User: My target is a DUF7265 domain-containing protein from Ermolyevavirinae: MAYQIFSSDKKGIGEIIELPISPEYAHCFAGVRYFDSNDAQIIPSAGSVNIMAKHLTNNNYDEVVNADLDATEAGAEAEWGGNVTAVKVTPSSLAGTDLATYQLVVVQNLS

The starting design is an antibody Fv: VH: QITLKESGPTLVKPTQTLTLTCTVSGFSLTTSSVHWIRQPPGKALEWLGVIFGLGRTQYNAAFMSRLTITKDNSKNQVVLTMNNMDPVDTATYYCARLSFFSLTFAYWGQGTLVTVSS VL: DIQMTQSPSSLSASVGDRVTITCKASQDIYKYLAWYQQKPGKAPKLLIYDASTRATGVPDRFSGSGYGTDFTFTISSLQPEDIATYFCQQANSILATFGQGTKLEIK

Predicted starting complex, target first:
């Protein structure tokens, strides 16, 4: 029994990340990493991302726990429970010197 | 500023139950996870378990039969309970917060040494 | 569990020397390996994450490399303040496992 870590593809700072999630994962938590044009990890000077989970039972996106992650706060994290089939990350007003891409990092538990 | 601090007894007799408290500041326990990690003298760090913001826990299988992690969000406290202590459990016990910037433990308490002896 | 085998267990070197420490994972952990410095009586301090990325404020003399199962940590020019024990950690799962450490001393 162990949590597994995986990452989405990187997306441009104006693009939405949508990541399929297996509904059998009982618990997930996640954070966002941000990168400059040289793929070096940086902390943005402004902005946030909103994280929503699409639920198996009603096919709707709803906000996860701590759904609005401040991009300027390194290590900010969100979480959600089971019966989730996808997660959507929507950037808002991301800014930073040479900020180019961002990526969702997920830690998941099968049971 | 993010801080964590362990407190509790420094001496425990074999078979007794250890209870340690991690008091946190600078972040909310409702949206962040806290981990317990120990280090026997001169030996490697051992991950014990985690409690997540929603209250779900995960434990290292080697300890799960005698380990419980609970929390009180309003008091900013996370509590480690370990039953049936043995001299081999003598270690410095740390609480720590995982950082998604590094996917590692960027924030640690100062640690508390717990000695288990007759 | 993912086992981390670290070598050497201890090492003595002179100021200015290049120091190399290795870790081997029992299975593929991709780039998800961290290196920590721990001084006596203190909690570990993160130096390197994602195998080769220095944490904020860590001097350039500290570096890491590797991917998969074999990883290397290097101090390019040893300084007196680098006396410590150094640990690797796999960060591929939340059940973190750590190397046994390398105690570094200055001759």
């Amino acid at each position: 029994m162990a949590y597994q870590i995986f990452s989405s593809d990187k997306k441009g700072i104006g693009e939405i990340i949508e990541l399929p999630i297996s509904p059998e994962y009982a618990h997930c938590f996640a954070g966002v990493r941000y990168f400059d044009s040289n793929d070096a990890q940086i902390i943005p000077s402004a902005g946030s991302v909103n994280i929503m989970a699409k639920h198996l039972t009603n096919n709707n996106y709803d906000e996860v726990v701590n759904a609005d992650l401040d991009a300027t706060e390194a290590g900010a994290e969100a979480e959600w429970g089971g019966n989730v089939t996808a997660v959507k990350v929507t950037p808002s007003s991301l800014a930073g010197t040479d900020l180019a891409t961002y990526q969702l990092v997920v830690v998941q538990n099968l049971s | 500023q993010i801080t964590l601090k362990e407190s509790g007894p420094t001496l425990v007799k074999p078979t007794q139950t250890l209870t340690l408290t991690c008091t946190v500041s600078g972040f909310s326990l409702t949206t962040s996870s806290v981990h317990w990690i120990r280090q026997p003298p001169g030996k490697a760090l051992e991950w014990l378990g985690v409690i997540f913001g929603l209250g779900r826990t995960q434990y290292n299988a080697a300890f799960m039969s005698r380990l419980t992690i609970t929390k009180d969000n309003s008091k900013n406290q996370v509590v480690l309970t370990m039953n049936n202590m043995d001299p081999v459990d003598t270690a410095t016990y740390y609480c720590a917060r995982l950082s998604f910037f590094s996917l590692t433990f960027a924030y640690w308490g100062q640690g508390t040494l717990v000695t288990v002896s007759s | 569990d993912i086992q981390m085998t670290q070598s050497p267990s201890s090492l003595s070197a002179s100021v200015g020397d290049r120091v190399t420490i290795t870790c081997k994972a029992s299975q593929d952990i991709y780039k998800y390996l961290a290196w920590y410095q721990q001084k006596p009586g203190k909690a570990p301090k993160l130096l390197i994450y994602d195998a080769s990325t220095r944490a904020t404020g860590v001097p350039d003399r500290f570096s890491g490399s590797g991917y998969g199962t074999d990883f290397t940590f290097t101090i390019s020019s040893l300084q007196p303040e680098d006396i410590a024990t150094y640990f690797c950690q796999q960060a591929n799962s939340i059940l973190a496992t750590f190397g046994q450490g390398t105690k570094l001393e200055i001759k």

How does it sit on the target?

Model: Every structure and binding effect here is computed, not measured. Numbering is sequential along each chain.

In CDR-H3, VH Phe100 and Leu103 lie against the target's strands, while VH Phe101 reaches the target loop at Gln41 to Ile43. VH Phe52 and VL Ile94 meet target Tyr3 and Phe29. The CDR-H1 and CDR-H2 backbones hydrogen-bond to target Glu77 and Glu79, respectively, and VL Asp50 pairs with target Arg33.

User: What does VL serine 93 to tyrosine do?

Model: This CDR-L3 serine only grazes target Ala2 and Tyr3. Computed binding goes up, and this design becomes the parent, the basis for further substitutions. The new ring rests against target Tyr3, probably burying surface that serine leaves exposed.

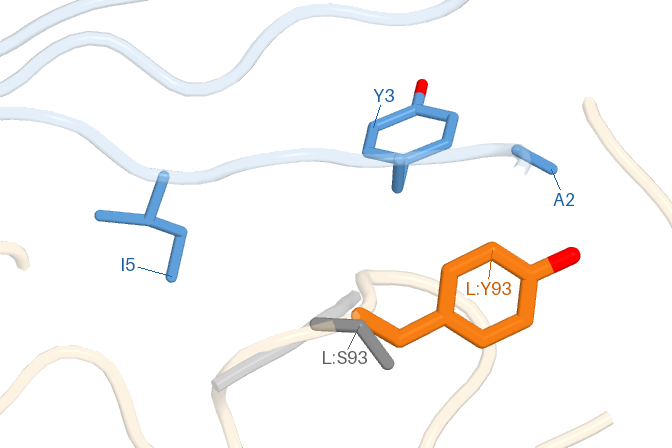
VL serine 93 (gray) to tyrosine (orange), with target Ala2, Tyr3 and Ile5 in blue. Only one of the repeated predictions is pictured each time, with dashes for its possible hydrogen bonds; the text goes by what most predictions agree on, which may be fewer bonds.

User: And VH phenylalanine 101 to serine?

Model: The phenylalanine touches target Gln41, Ile42 and Ile43, and its backbone hydrogen-bonds to Arg33 and Gln41. The design is predicted to bind far worse. Serine keeps only the Arg33 bond, suggesting a lost grip on the target loop.

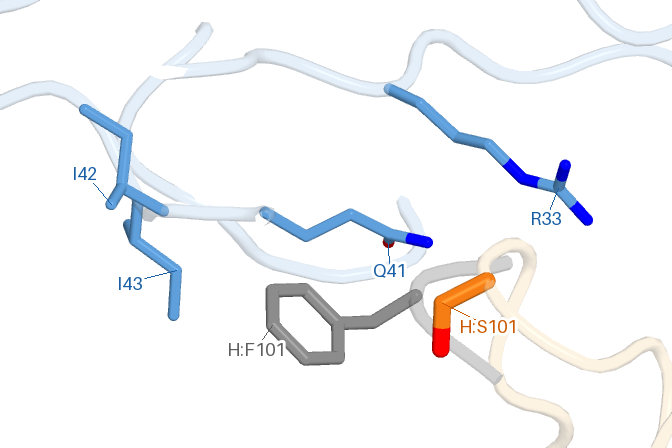
VH serine replacing Phe101, near target Arg33 and Gln41 to Ile43.

User: What about VH phenylalanine 100 to serine?

Model: This residue covers target Phe29, Ala30, Gly31, Glu77, Val105 and Val107. Computed binding goes down sharply. Serine finds no stable contact, the antibody shifts, and neighboring CDR-H3 contacts disappear. The ring likely seats the loop on this largely nonpolar patch.

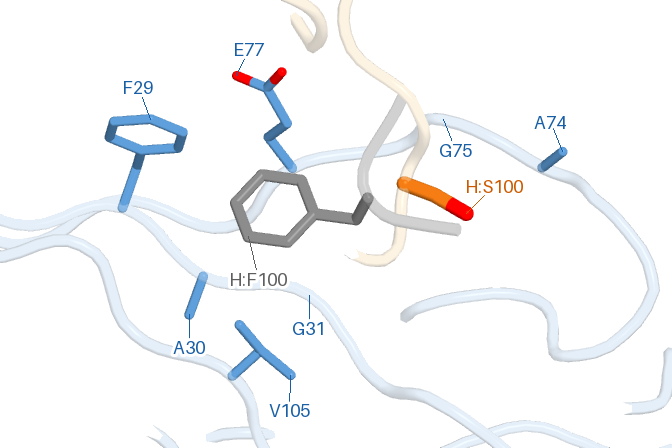
VH serine replacing Phe100, near target Phe29, Gly31, Glu77 and Val105.

User: VH phenylalanine 101 to leucine?

Model: The parent's ring lies along target Gln41 to Ile43. Leucine is predicted to be strongly deleterious. It holds only target Gln41, losing the backbone bond to Arg33, so hydrophobicity alone seems insufficient here.

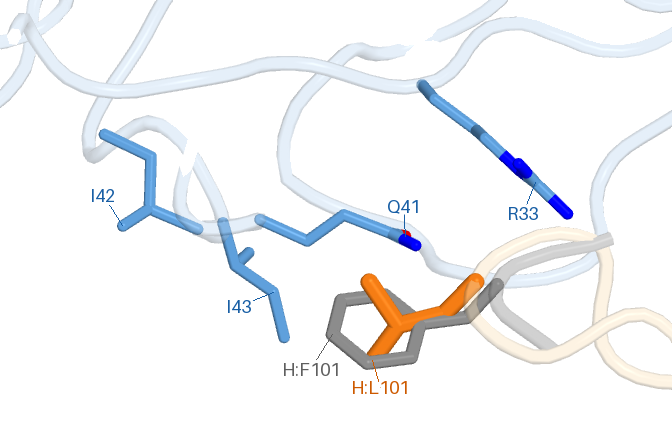
VH leucine replacing Phe101, near target Arg33 and Gln41 to Ile43.

User: How does VH leucine 54 to serine fare?

Model: This CDR-H2 leucine touches target Val65 and Glu79, bonding to the latter through its backbone. The design is predicted to bind better and becomes the parent. Serine adds a side-chain hydrogen bond to target Glu79, which VH Phe52 now also contacts. A hydroxyl plausibly suits that carboxylate better than a hydrocarbon does.

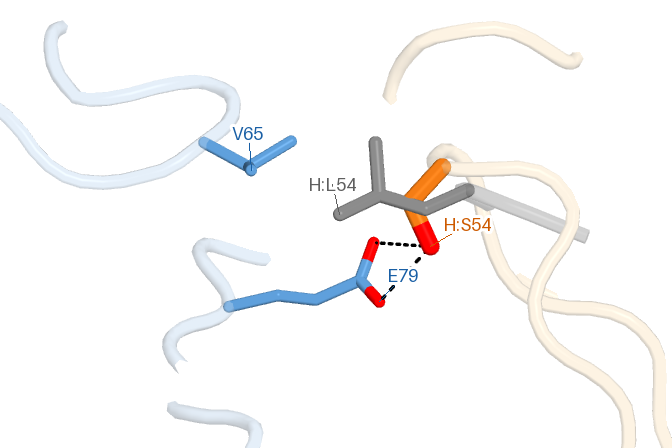
VH serine replacing Leu54, near target Val65 and Glu79.

User: And VL isoleucine 94 to leucine?

Model: In the parent, this CDR-L3 isoleucine leans on target Phe29. The substitution is predicted to be beneficial and is carried forward. Leucine keeps that contact and adds packing and a backbone-to-backbone hydrogen bond with target Tyr3, while VL Asn92 reaches target Ile5. Moving the branch away from the backbone may let the loop settle against the target strand.

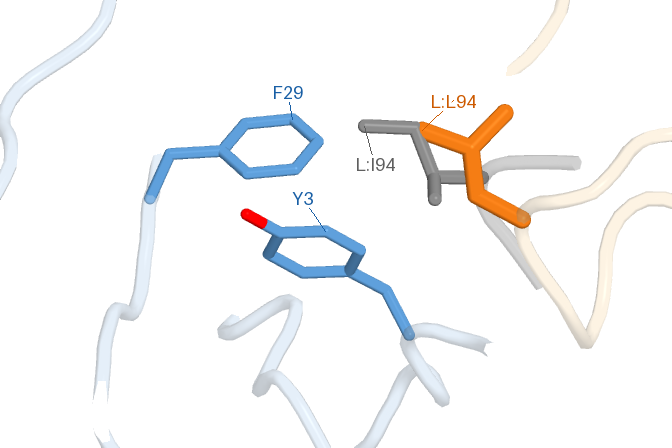
VL leucine replacing Ile94, near target Tyr3 and Phe29.

User: VH glycine 53 to lysine?

Model: This CDR-H2 glycine's backbone bonds to target Glu79. Computed binding goes down steeply. Lysine reaches target Glu77, Ala78 and Glu79, but the original bond disappears and VH Thr31 leaves target Asn66. A long side chain probably displaces the close-fitting loop.

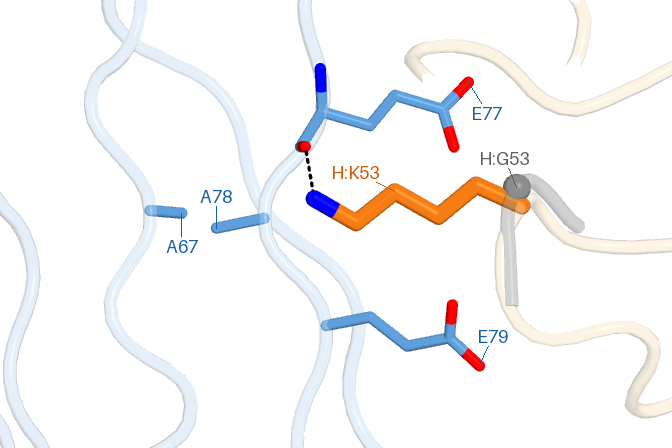
VH lysine replacing Gly53, near target Glu77, Ala78 and Glu79.

User: What about VH phenylalanine 101 to tyrosine?

Model: The phenylalanine spans target Arg33 and Gln41 to Ile43. Tyrosine is predicted to bind worse. It touches target Arg33 and Gln41 but loses Ile42, Ile43 and the backbone bond to Gln41, perhaps because accommodating the hydroxyl repositions the residue.

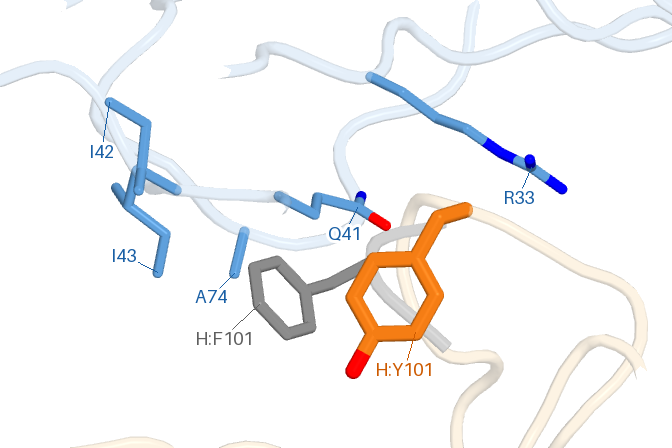
VH tyrosine replacing Phe101, near target Arg33 and Gln41 to Ile43.

User: VL tyrosine 32 to glycine?

Model: This CDR-L1 ring sits against target Ile5. Its removal is predicted to be highly deleterious. Glycine makes no lasting contact, and VH Phe101 picks up different neighbors, suggesting that the tyrosine both covers target Ile5 and braces CDR-H3.

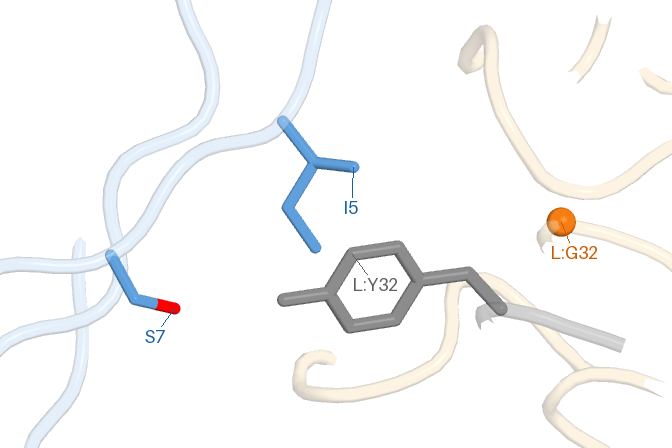
VL glycine replacing Tyr32, near target Ile5 and Ser7.

User: And VH phenylalanine 101 to histidine?

Model: Besides touching the target loop, the phenylalanine has backbone bonds to target Arg33 and Gln41. Histidine is predicted to be neutral, so the parent stays. Its packing narrows to Gln41, but those bonds survive and may matter more than the extent of packing.

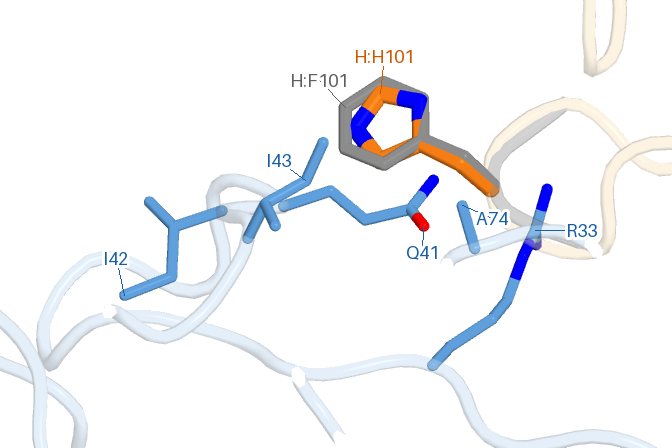
VH histidine replacing Phe101, near target Arg33 and Gln41 to Ile43.

User: What does VL tyrosine 49 to leucine do?

Model: This framework tyrosine only brushes target Arg33 and Gln41 in the parent. The design is predicted to bind much worse. Leucine has no persistent target contact, and VH Phe100 moves off target Phe29 and Ala30. The tyrosine may act indirectly, by positioning CDR-H3.

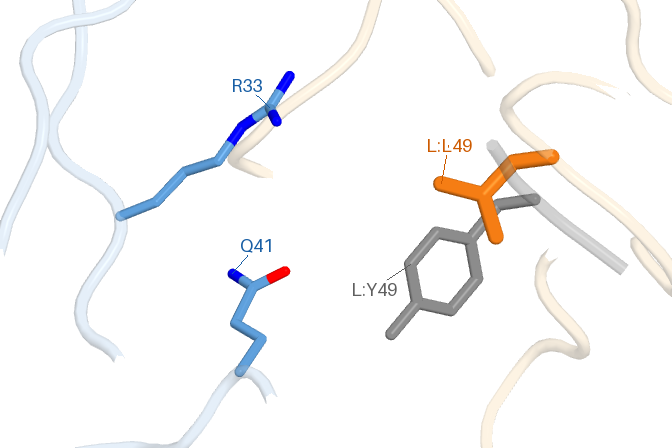
VL leucine replacing Tyr49, near target Arg33 and Gln41.

User: VH arginine 56 to tryptophan?

Model: This CDR-H2 arginine lies against target His27. Computed binding is essentially unchanged, and the parent keeps arginine. Tryptophan makes the same contact, so the charge appears dispensable.

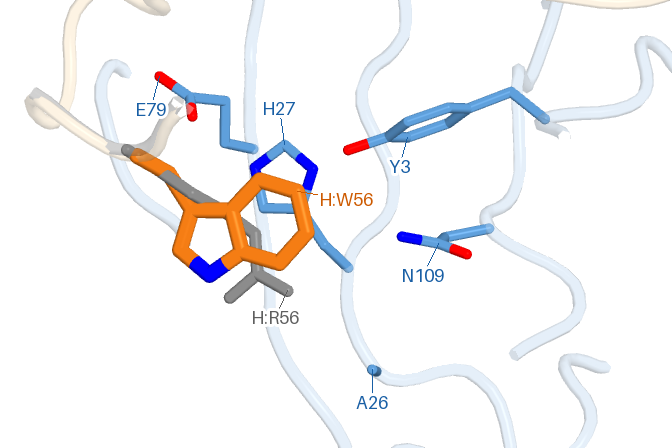
VH tryptophan replacing Arg56, near target Tyr3, His27 and Glu79.

User: How about VH phenylalanine 100 to arginine?

Model: The ring occupies the patch around target Phe29 and Val105. Computed binding goes down. Arginine turns instead to target Ile42 and Ile43, while VH Phe101 moves onto target Ala30 and Gly31. The patch presumably disfavors a charged group.

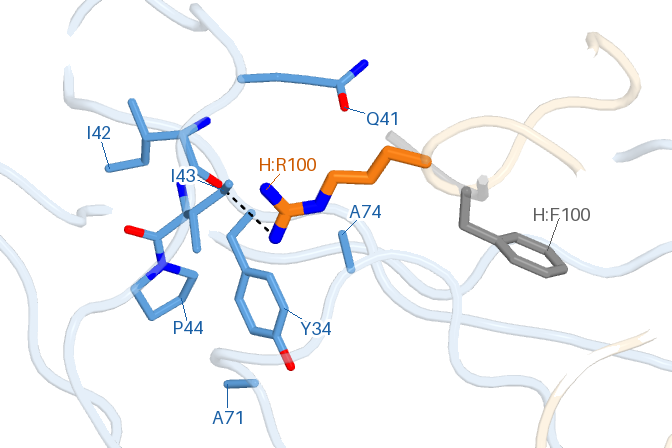
VH arginine replacing Phe100, near target Gln41, Ile42 and Ile43.

User: VH phenylalanine 101 to glutamine?

Model: The phenylalanine contacts target Arg33 and Gln41 to Ile43. The substitution is predicted to be neutral and is not kept. Glutamine touches target Ile43 and, like histidine, preserves the backbone bonds to Arg33 and Gln41. Serine, leucine and tyrosine each break one, which points to backbone placement as the requirement.

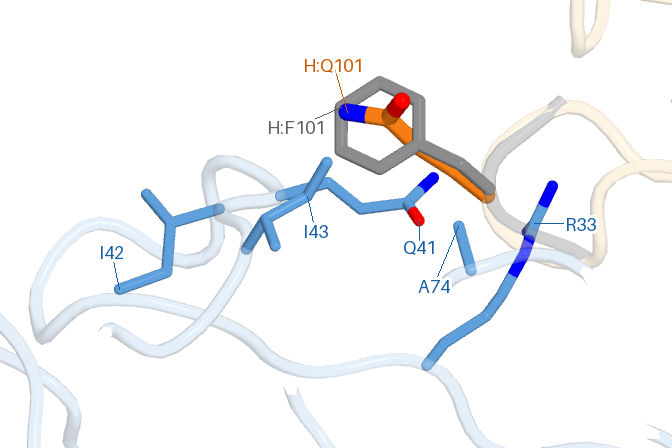
VH glutamine replacing Phe101, near target Arg33 and Gln41 to Ile43.

User: And VH serine 33 to glycine?

Model: This CDR-H1 serine bonds to target Glu77 through backbone and hydroxyl. The design is predicted to bind about equally well, and the parent stands. Glycine retains the backbone bond, so the hydroxyl seems to add little.

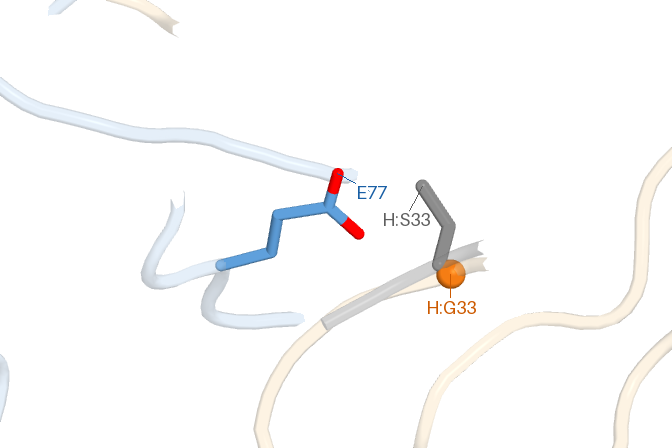
VH glycine replacing Ser33, near target Glu77.

User: VH phenylalanine 52 to leucine?

Model: This CDR-H2 ring nestles among target Tyr3, His27, Phe29 and Glu79. Computed binding goes down substantially. Leucine reaches only Phe29 and Glu79, probably being too small to fill this aromatic cluster.

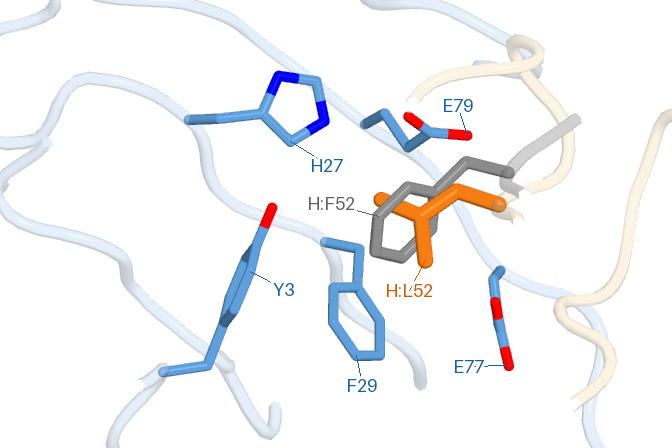
VH leucine replacing Phe52, near target Tyr3, His27, Phe29 and Glu79.

User: What about VH phenylalanine 100 to glycine?

Model: The phenylalanine covers the nonpolar patch, with backbone bonds to target Arg33 and Ala74. Glycine is predicted to be deleterious. It holds no consistent contact, and VH Phe101 loses its bond to target Gln41, again suggesting that the ring anchors the loop. The contacts do not explain why serine costs more.

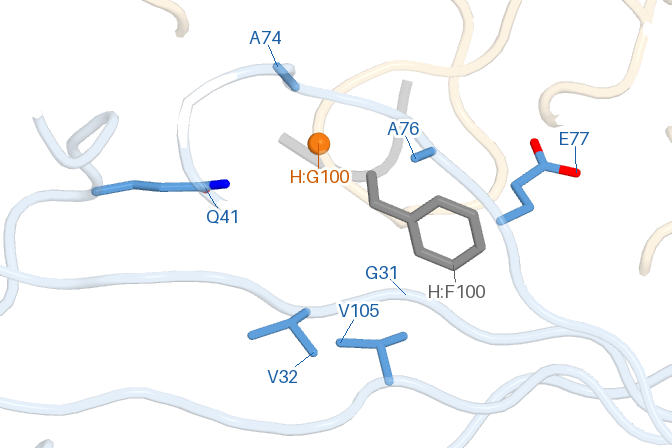
VH glycine replacing Phe100, near target Gly31, Ala74, Glu77 and Val105.

User: VL aspartate 50 to tyrosine?

Model: This CDR-L2 aspartate forms a salt bridge with target Arg33. The design is predicted to bind far worse. Tyrosine hydrogen-bonds to that arginine, but VH Phe100 and Phe101 lose their backbone bonds to it, and VH Leu103 its packing. The charge pair likely holds the arginine in place for CDR-H3.

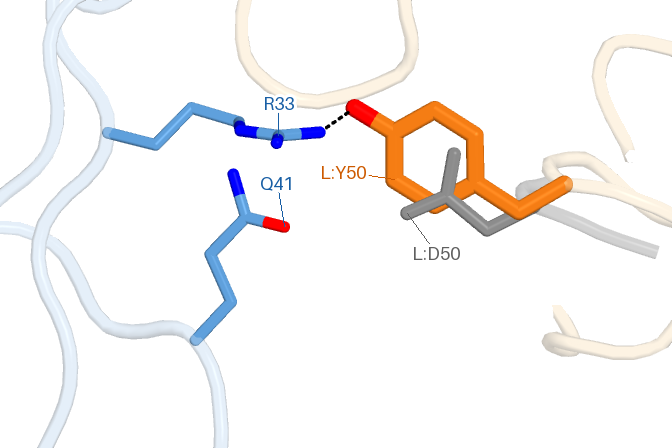
VL tyrosine replacing Asp50, near target Arg33 and Gln41.

User: Which design ranks best overall?

Model: The one combining VL serine 93 to tyrosine, VH leucine 54 to serine and VL isoleucine 94 to leucine. It is predicted to bind far better than the start, with a confidently modelled interface.

Its sequence is: VH: QITLKESGPTLVKPTQTLTLTCTVSGFSLTTSSVHWIRQPPGKALEWLGVIFGSGRTQYNAAFMSRLTITKDNSKNQVVLTMNNMDPVDTATYYCARLSFFSLTFAYWGQGTLVTVSS VL: DIQMTQSPSSLSASVGDRVTITCKASQDIYKYLAWYQQKPGKAPKLLIYDASTRATGVPDRFSGSGYGTDFTFTISSLQPEDIATYFCQQANYLLATFGQGTKLEIK

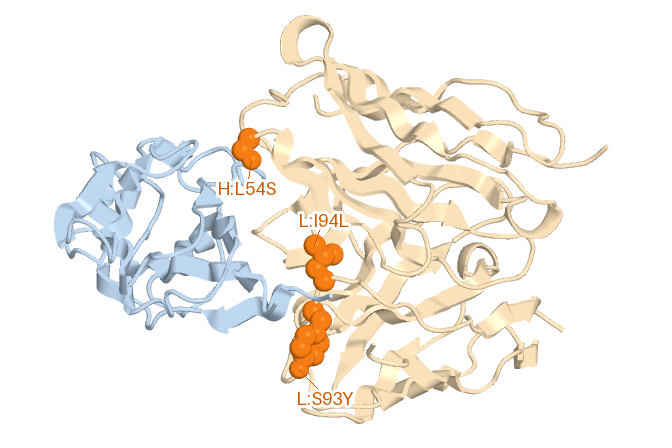
The whole final complex, with the target pale blue, the binder pale orange and side chains that differ from the start as orange spheres.

User: What does this target want from a binder?

Model: The predictions favor phenylalanine at VH 100, on the patch around target Phe29 and Val105, and at VH 52, among target Tyr3, His27 and Phe29. They favor aspartate at VL 50 opposite target Arg33, with VL Tyr32 and Tyr49 apparently supporting CDR-H3. VH 101 accepts phenylalanine, histidine or glutamine, which keep its backbone bonded to target Arg33 and Gln41.

Beside target Glu79, computed binding is best with glycine at VH 53 and a small hydrogen-bonding serine at VH 54. Along the target's N-terminal strand, it is best with tyrosine at VL 93 and leucine at VL 94. VH 33 tolerates glycine, and VH 56 tryptophan.

The predictions argue against removing the rings at VH 52, VH 100, VL 32 or VL 49, crowding VH 53, breaking the salt bridge to target Arg33, or placing serine, leucine or tyrosine at VH 101.